A protein surface that mixes greasy and polar groups poses a double problem: a binder must cover the hydrophobic side chains while offering partners to any polar groups it takes out of water. The site considered here, on sarcosine oxidase subunit gamma from a Paracoccaceae bacterium, sets aromatic and aliphatic residues beside serines and aspartates.

Target sequence: MGYDVKIERNLLHALFDLKGSFKDLNSYMKEHIASLPEEPNSYVAHGTWKILYLGINHWILLAPIEEERDLLELLKPENCPDSISIVLISDTLKFFRINGVNANDIMSIASPLNLNTDAFTDNNATFSEVFGLKALIMRDGDGYQFGIDQSFGDMISDYLDLTIAT

The starting design is a helical minibinder of 64 residues: GIEAYRSHEWARIFIRSYERFVERLARERGLSPEEIDALDEKFAAILEKHFGGIPPNAPPPFLQ

Computed backbone of the complex, before any changes:
Amino acid sequence: MGYDVKIERNLLHALFDLKGSFKDLNSYMKEHIASLPEEPNSYVAHGTWKILYLGINHWILLAPIEEERDLLELLKPENCPDSISIVLISDTLKFFRINGVNANDIMSIASPLNLNTDAFTDNNATFSEVFGLKALIMRDGDGYQFGIDQSFGDMISDYLDLTIAT
Amino acid sequence: GIEAYRSHEWARIFIRSYERFVERLARERGLSPEEIDALDEKFAAILEKHFGGIPPNAPPPFLQ
Repeated sequence: MGYDVKIERNLLHALFDLKGSFKDLNSYMKEHIASLPEEPNSYVAHGTWKILYLGINHWILLAPIEEERDLLELLKPENCPDSISIVLISDTLKFFRINGVNANDIMSIASPLNLNTDAFTDNNATFSEVFGLKALIMRDGDGYQFGIDQSFGDMISDYLDLTIAT
Repeated sequence: GIEAYRSHEWARIFIRSYERFVERLARERGLSPEEIDALDEKFAAILEKHFGGIPPNAPPPFLQ
């Protein structure tokens, strides 16, 4: 039996790695983009931009790849204080978007994380694993997105095909 | 087949994940020997595509 899903593969997003204490990083981000979310393992959306809270002193700004240049101009990472770190990392991850009736079934095969809608809600985001690789996983509407190291994009794409056809 | 890649450092990650996937399928719906063989052949082809010709101890492409 196959799974009924729709997958977008090897997507690129504009990504900024944001590190520092909440106090120092939020002070900078408020003046340039928006306040940081304070709920761990969640994200807040600002239009097409999302800010993910993924660990102690660690956030990621995620946006459509075509907005990368404008975000660089707004964030001005070269001007940030020494107490924080803002680094463009867009090229390091490739993303997969999974939607459809069996999206949860595919994600539950690929990841040990409990991704049922009751446990992994609309604004959740976290680091976990997909097919044994470290992955950034987030809710995306009724479905999911995950990001993995760019060098494994084609391998993960092939592995997903095997999983879906089964 | 799959056994050729068990000595490959990075392929082992995917082999372990594949073995859990097959175990889950067998538990949830049962698998005939023919179904297992077909899955193994497809997975072995994926391993060959991505790891064929790479020495067992070579760093993965993303570390280069």

All structures and binding effects described here are inferred by computation, and none is measured. Each trial makes substitutions in the template, the best binder so far, and is judged against it.

## Trial 1: Arg16 and Ile46

What happens with lysine in place of Arg16 and leucine in place of Ile46? Predicted binding is essentially unchanged, and the template is kept. Neither residue at position 16 has a steady target partner. In helix 3, leucine loses isoleucine's contact with target Leu162 but still meets Met155 and Asp158, which suggests some tolerance for a different hydrophobic shape.

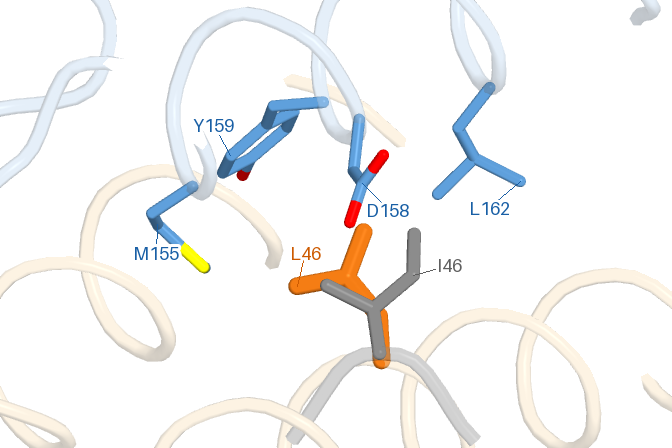
Leucine (new, orange) in place of Ile46 (old, gray), with target Met155, Asp158 and Leu162 in blue. The close-ups each come from a single predicted structure, whose polar contacts are dashed; a bond that most other predictions lack is treated as absent in the text.

## Trial 2: Phe14, Arg24 and Ile46

How does the binder fare with histidine in place of Phe14 and tyrosine in place of both Arg24 and Ile46? It ranks far lower and cannot be placed reliably on the target. In the template, Phe14 reaches from helix 2 to target Leu133, Phe152, Met155 and Tyr159. Polar histidine may suit that patch poorly, though either tyrosine could also be responsible.

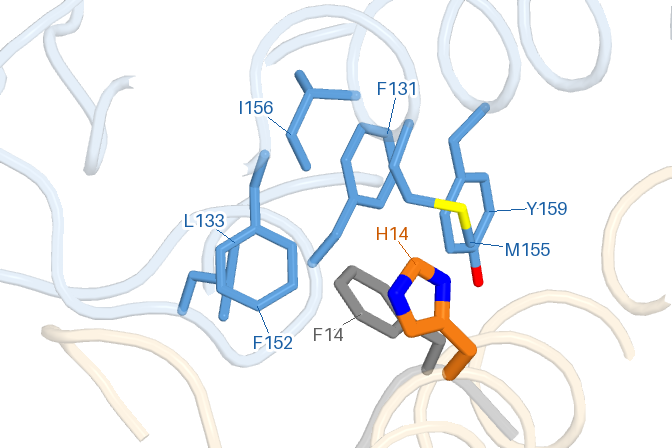
Histidine in place of Phe14, overlaid on the template's pose, with target Leu133, Phe152, Met155 and Tyr159.

## Trial 3: Phe14, Arg24 and His50

What about leucine in place of both Phe14 and Arg24, with asparagine in place of His50? Predicted binding is greatly reduced, and the binder shifts. Leu14 retains only target Phe152, while Leu24 cannot make arginine's hydrogen bonds to target Ser108. Asn50 keeps histidine's partners, so the leucines are the likelier causes.

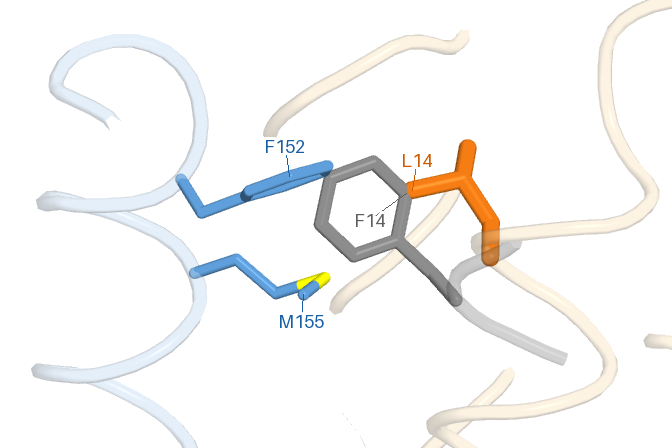
Leucine in place of Phe14, with the old binder overlaid on the new pose beside target Phe152 and Met155.

## Trial 4: Ser17, His50 and Ala58

What follows from alanine in place of Ser17, tyrosine in place of His50 and valine in place of Ala58? The set is predicted to be harmful. Alanine lacks the hydroxyl that bonds to target Tyr159, and in the shifted pose the backbone of binder Tyr18 loses that partner too. These losses may matter most, since Tyr50 still bonds to target Asp158 and loop position 58 stays free.

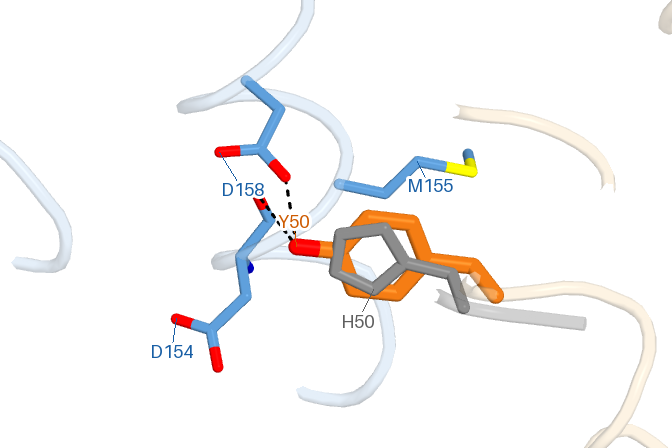
Tyrosine in place of His50, with target Asp154, Met155 and Asp158.

## Trial 5: Arg29, Leu39 and Phe43

How does the complex respond to threonine in place of Arg29, glutamate in place of Leu39 and leucine in place of Phe43? They are predicted to destabilize it severely, leaving no dependable pose. The template's Arg29 and Leu39 meet target Thr166, and its Phe43 covers target Tyr159 and Leu162. Shorter side chains and a new charge may together undo this region.

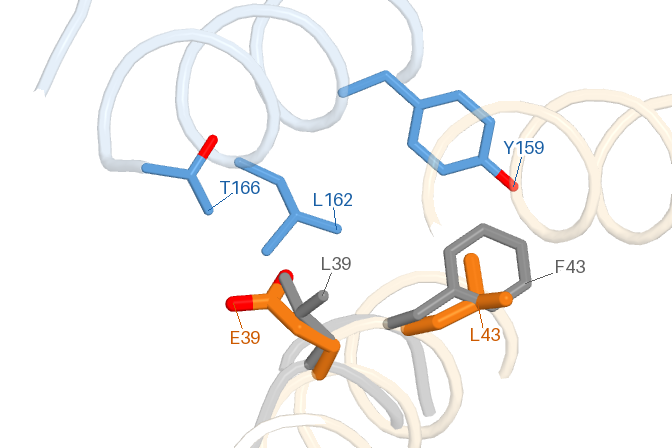
Leucine in place of Phe43 and glutamate in place of Leu39, with target Tyr159, Leu162 and Thr166.

## Trial 6: Phe43, Lys49 and Phe51

What if helix 3 carries leucine in place of Phe43, arginine in place of Lys49 and glutamate in place of Phe51? The design ranks lower, and its pose moves. Arg49 preserves the salt bridge to target Asp158, but Leu43 no longer reaches target Leu162 and Glu51 gives up target Met155. Lost hydrophobic cover is a plausible cause.

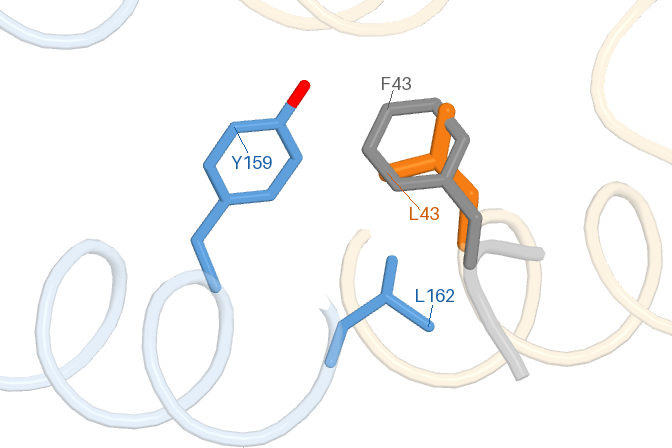
Leucine in place of Phe43, with target Tyr159 and Leu162.

## Trial 7: Trp10 and Leu39

What comes of tyrosine in place of Trp10 and asparagine in place of Leu39? The pair is predicted to be harmless, without enough gain to replace the template. Tyr10 still lays an aromatic ring against target Phe152. Asn39 trades leucine's nonpolar contact with target Thr166 for a hydrogen bond, apparently a fair exchange.

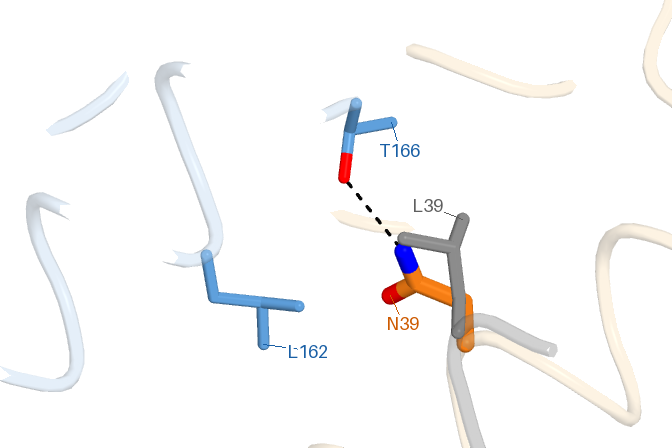
Asparagine in place of Leu39, with target Leu162 and Thr166.

## Trial 8: Arg24 and Leu47

Where does a design stand with phenylalanine in place of Arg24 and asparagine in place of Leu47? It ranks lower. Phe24 cannot hydrogen-bond to target Ser108 and only grazes Ile109. Asn47 swaps a faint contact with target Met155 for a hydrogen bond to Tyr159, but the binder shifts, and helix 2 loses contacts around target Gly132 and Leu133.

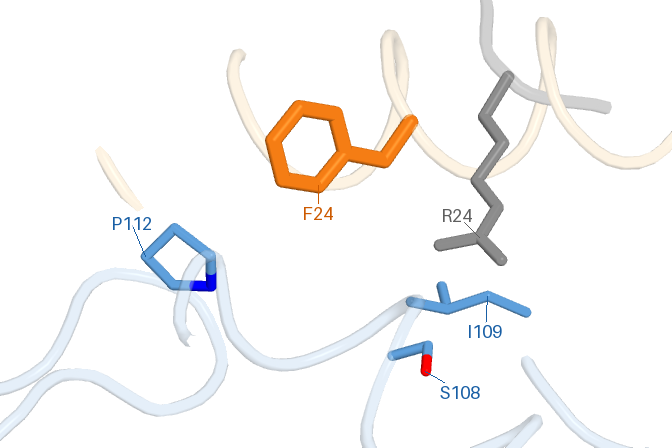
Phenylalanine in place of Arg24, with target Ser108, Ile109 and Pro112.

## Trial 9: Tyr18, Lys42 and Pro61

What is the effect of tryptophan in place of Tyr18, isoleucine in place of Lys42 and tyrosine in place of Pro61? Predicted binding is reduced. Position 18 loses its backbone hydrogen bond to target Tyr159 and its contact with Leu162, perhaps because the larger ring displaces the binder. Ile42 still meets target Leu162, and position 61 has no steady partner before or after.

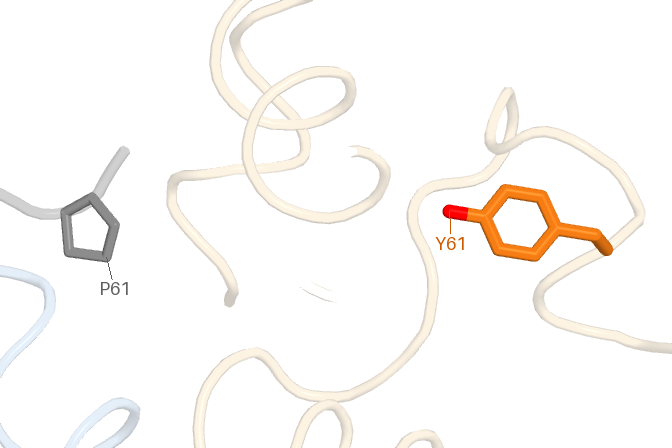
Tyrosine in place of Pro61, with the old binder overlaid on the new pose and no target residue near enough to draw.

## Trial 10: Glu9 and His50

What do glutamine in place of Glu9 and asparagine in place of His50 bring? Predicted binding is improved, and both enter the template. Asn50 keeps the hydrogen bond to target Asp158 and adds one to the backbone of Met155, while leaving Asp154. Its compact amide may fit better than histidine's ring. Loop position 9 makes no lasting contact, but removing its charge could also contribute.

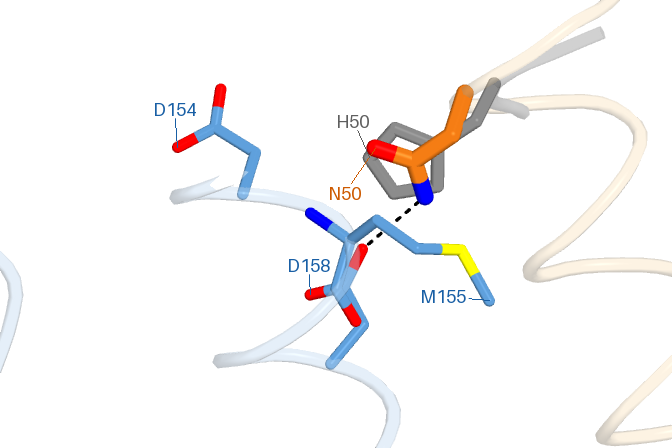
Asparagine in place of His50, with target Asp154, Met155 and Asp158.

## Trial 11: Arg24, Lys42 and Phe51

How does this template take lysine in place of Arg24, isoleucine in place of Lys42 and tyrosine in place of Phe51? The variant ranks far lower. Ile42 and Tyr51 keep their predecessors' partners, whereas Lys24 loses target Ser108 and Ile109. Positive charge alone seems insufficient here, perhaps because lysine lacks arginine's reach and broad hydrogen-bonding group.

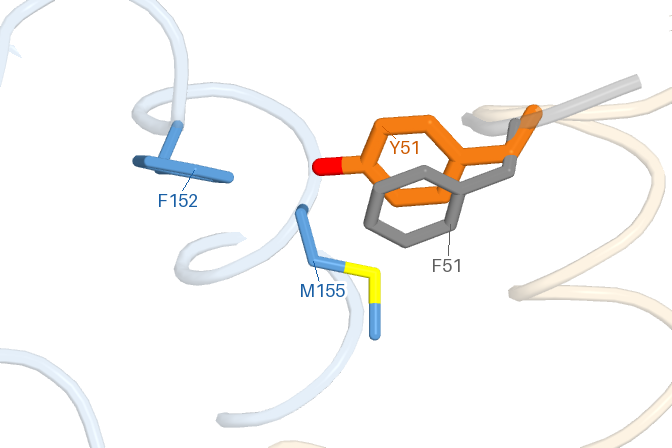
Tyrosine in place of Phe51, with target Phe152 and Met155.

## Trial 12: Arg24 and Ile46

What happens with threonine in place of Arg24 and arginine in place of Ile46? The pair is predicted to be very harmful, and no trustworthy pose emerges. Threonine is probably too short to reach target Ser108, and arginine brings a long, charged chain to where isoleucine meets target Met155, Asp158 and Leu162. Their effects cannot be separated.

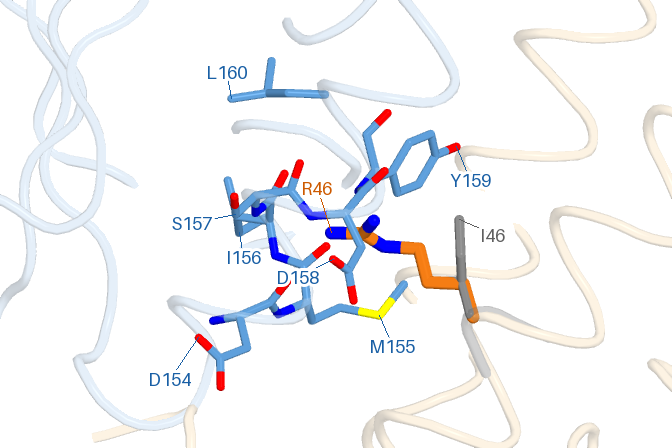
Arginine in place of Ile46, overlaid on the template's pose, with target Met155, Asp158 and Tyr159.

## Trial 13: Tyr18 and Leu39

What about arginine in place of Tyr18 and proline in place of Leu39? Predicted binding is sharply reduced, and the binder's placement becomes uncertain. The original side chains rest against target Leu162 and Thr166, respectively. Arginine may be a poor partner for leucine, and proline, lacking a backbone hydrogen-bond donor, may distort helix 3.

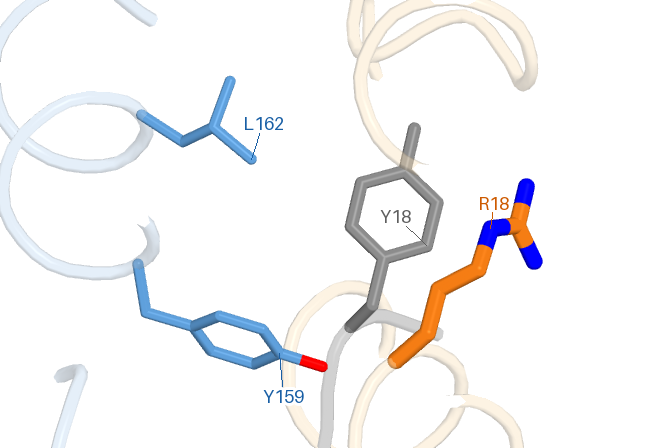
Arginine in place of Tyr18, with target Tyr159 and Leu162.

## Trial 14: Glu35, Asp37 and Gly53

How does the binder fare with alanine in place of both Glu35 and Asp37, and aspartate in place of Gly53? It ranks higher and becomes the template. None of these positions steadily touches the target, so direct contacts do not explain the gain, though alanine may stabilize helix 3. Elsewhere, binder Trp10 gains target Ser151, and binder Ile13 gains target Leu133.

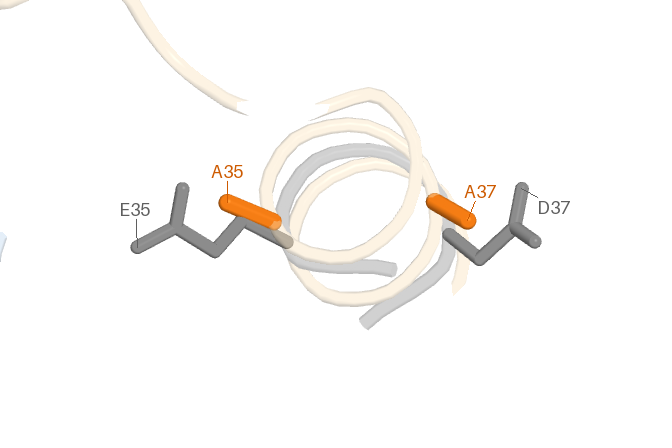
Alanine in place of Glu35 and Asp37, with no target residue near enough to draw.

## Trial 15: Ala4 and Asn57

What follows from proline in place of Ala4 and aspartate in place of Asn57? Together they are predicted to destabilize the complex greatly. Neither position has a steady target partner, yet the newly gained contacts of binder Trp10 and Ile13 disappear. The cause seems indirect, possibly a disturbance of helix 1 by proline or of the loop by the new charge.

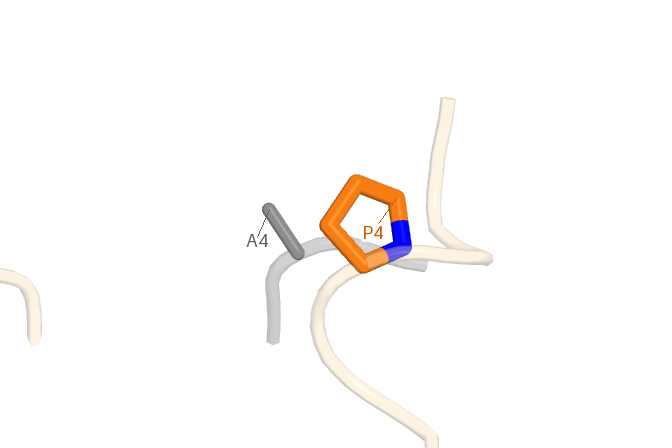
Proline in place of Ala4, with no target residue in drawing range.

## Trial 16: Ala4 and Arg16

And if proline in place of Ala4 comes with glutamate in place of Arg16? This design also ranks far lower. Neither position engages the target, but the same Trp10 and Ile13 contacts vanish, as does binder Arg24's bond to the side chain of target Ser108. Proline is the shared suspect, although it is not tested alone.

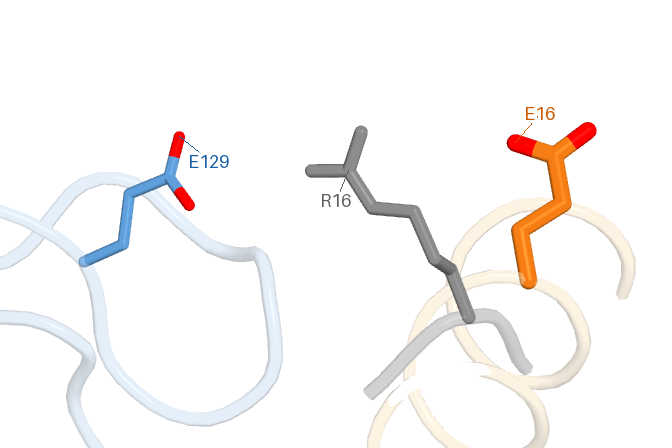
Glutamate in place of Arg16, with target Glu129.

## Trial 17: Ile13, Ser17 and Pro61

What comes of asparagine in place of Ile13, threonine in place of Ser17 and aspartate in place of Pro61? Predicted binding is much reduced. Asn13 bonds to the backbone of target Gly132 but abandons Leu133. Thr17, despite its hydroxyl, loses the bond to target Tyr159. Asp61 gives up the contacts that this template's proline makes with target Asp149 and Phe152. Any of these losses could matter.

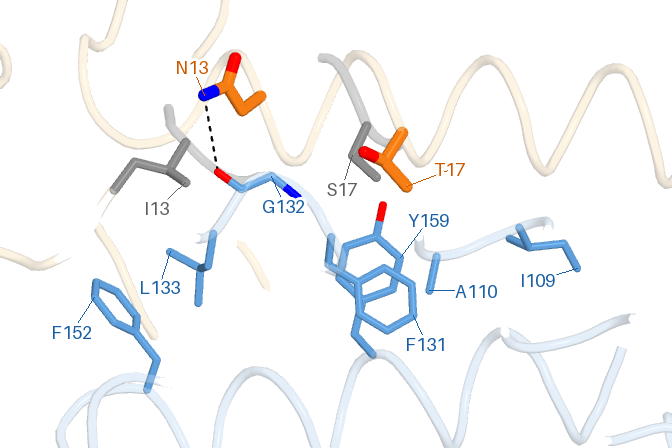
Threonine in place of Ser17 and asparagine in place of Ile13, with target Phe131, Gly132, Leu133 and Tyr159.

## Trial 18: Asn50, Pro61 and Leu63

What is the effect of histidine in place of Asn50, leucine in place of Pro61 and phenylalanine in place of Leu63? The set is predicted to be strongly harmful. His50 lacks asparagine's bond to the backbone of target Met155, and Leu61 leaves target Phe152. Phe63 finds new partners in target Leu93, Lys134 and Asp149, apparently without compensating.

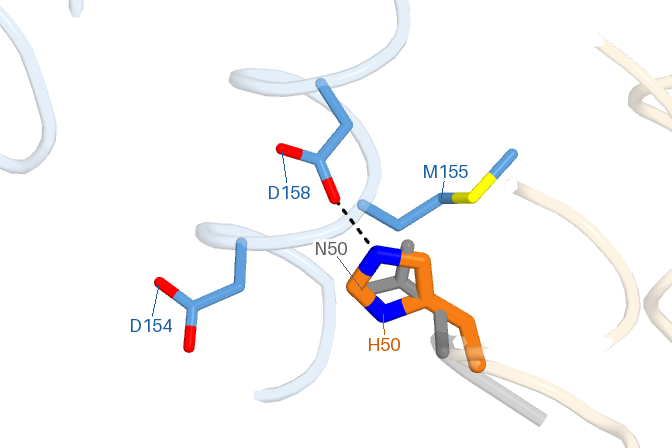
Histidine in place of Asn50, with target Asp154, Met155 and Asp158.

## What this target asks of a binder

The best design comes from trial 14 and ranks far higher than the start. It carries Gln9, Ala35, Ala37, Asn50 and Asp53.

Final sequence: GIEAYRSHQWARIFIRSYERFVERLARERGLSPEAIAALDEKFAAILEKNFGDIPPNAPPPFLQ

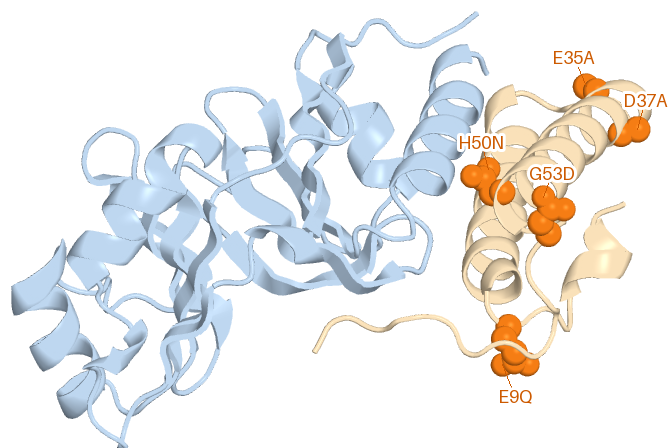
The final complex, with the target pale blue, the binder pale orange and side chains that differ from the start as orange spheres.

The predictions favor a hydrophobic face built from helices 2 and 3. Binder Phe14 sits among target Phe131, Leu133, Phe152, Met155 and Tyr159. The binder's Ile13, Tyr18, Phe21, Phe43, Ile46 and Phe51 extend that cover, with an aromatic ring at position 10 and Pro61 against target Phe152.

They also favor closely fitted polar groups: Arg24 for target Ser108, Ser17 for target Tyr159, a positive side chain at position 49 for target Asp158, and Asn50 for both that aspartate and the backbone of target Met155. Tyrosine at binder position 10, asparagine at 39 and leucine at 46 appear tolerated.

Designs rank lower when they replace the binder's Arg24 or Ser17, exchange its central phenylalanines for smaller or charged residues, or put proline into a helix. Both predicted gains include removing acidic binder residues that make no steady target contact, so those positions deserve attention too. Because every trial combines substitutions, each preference for a single position remains an inference.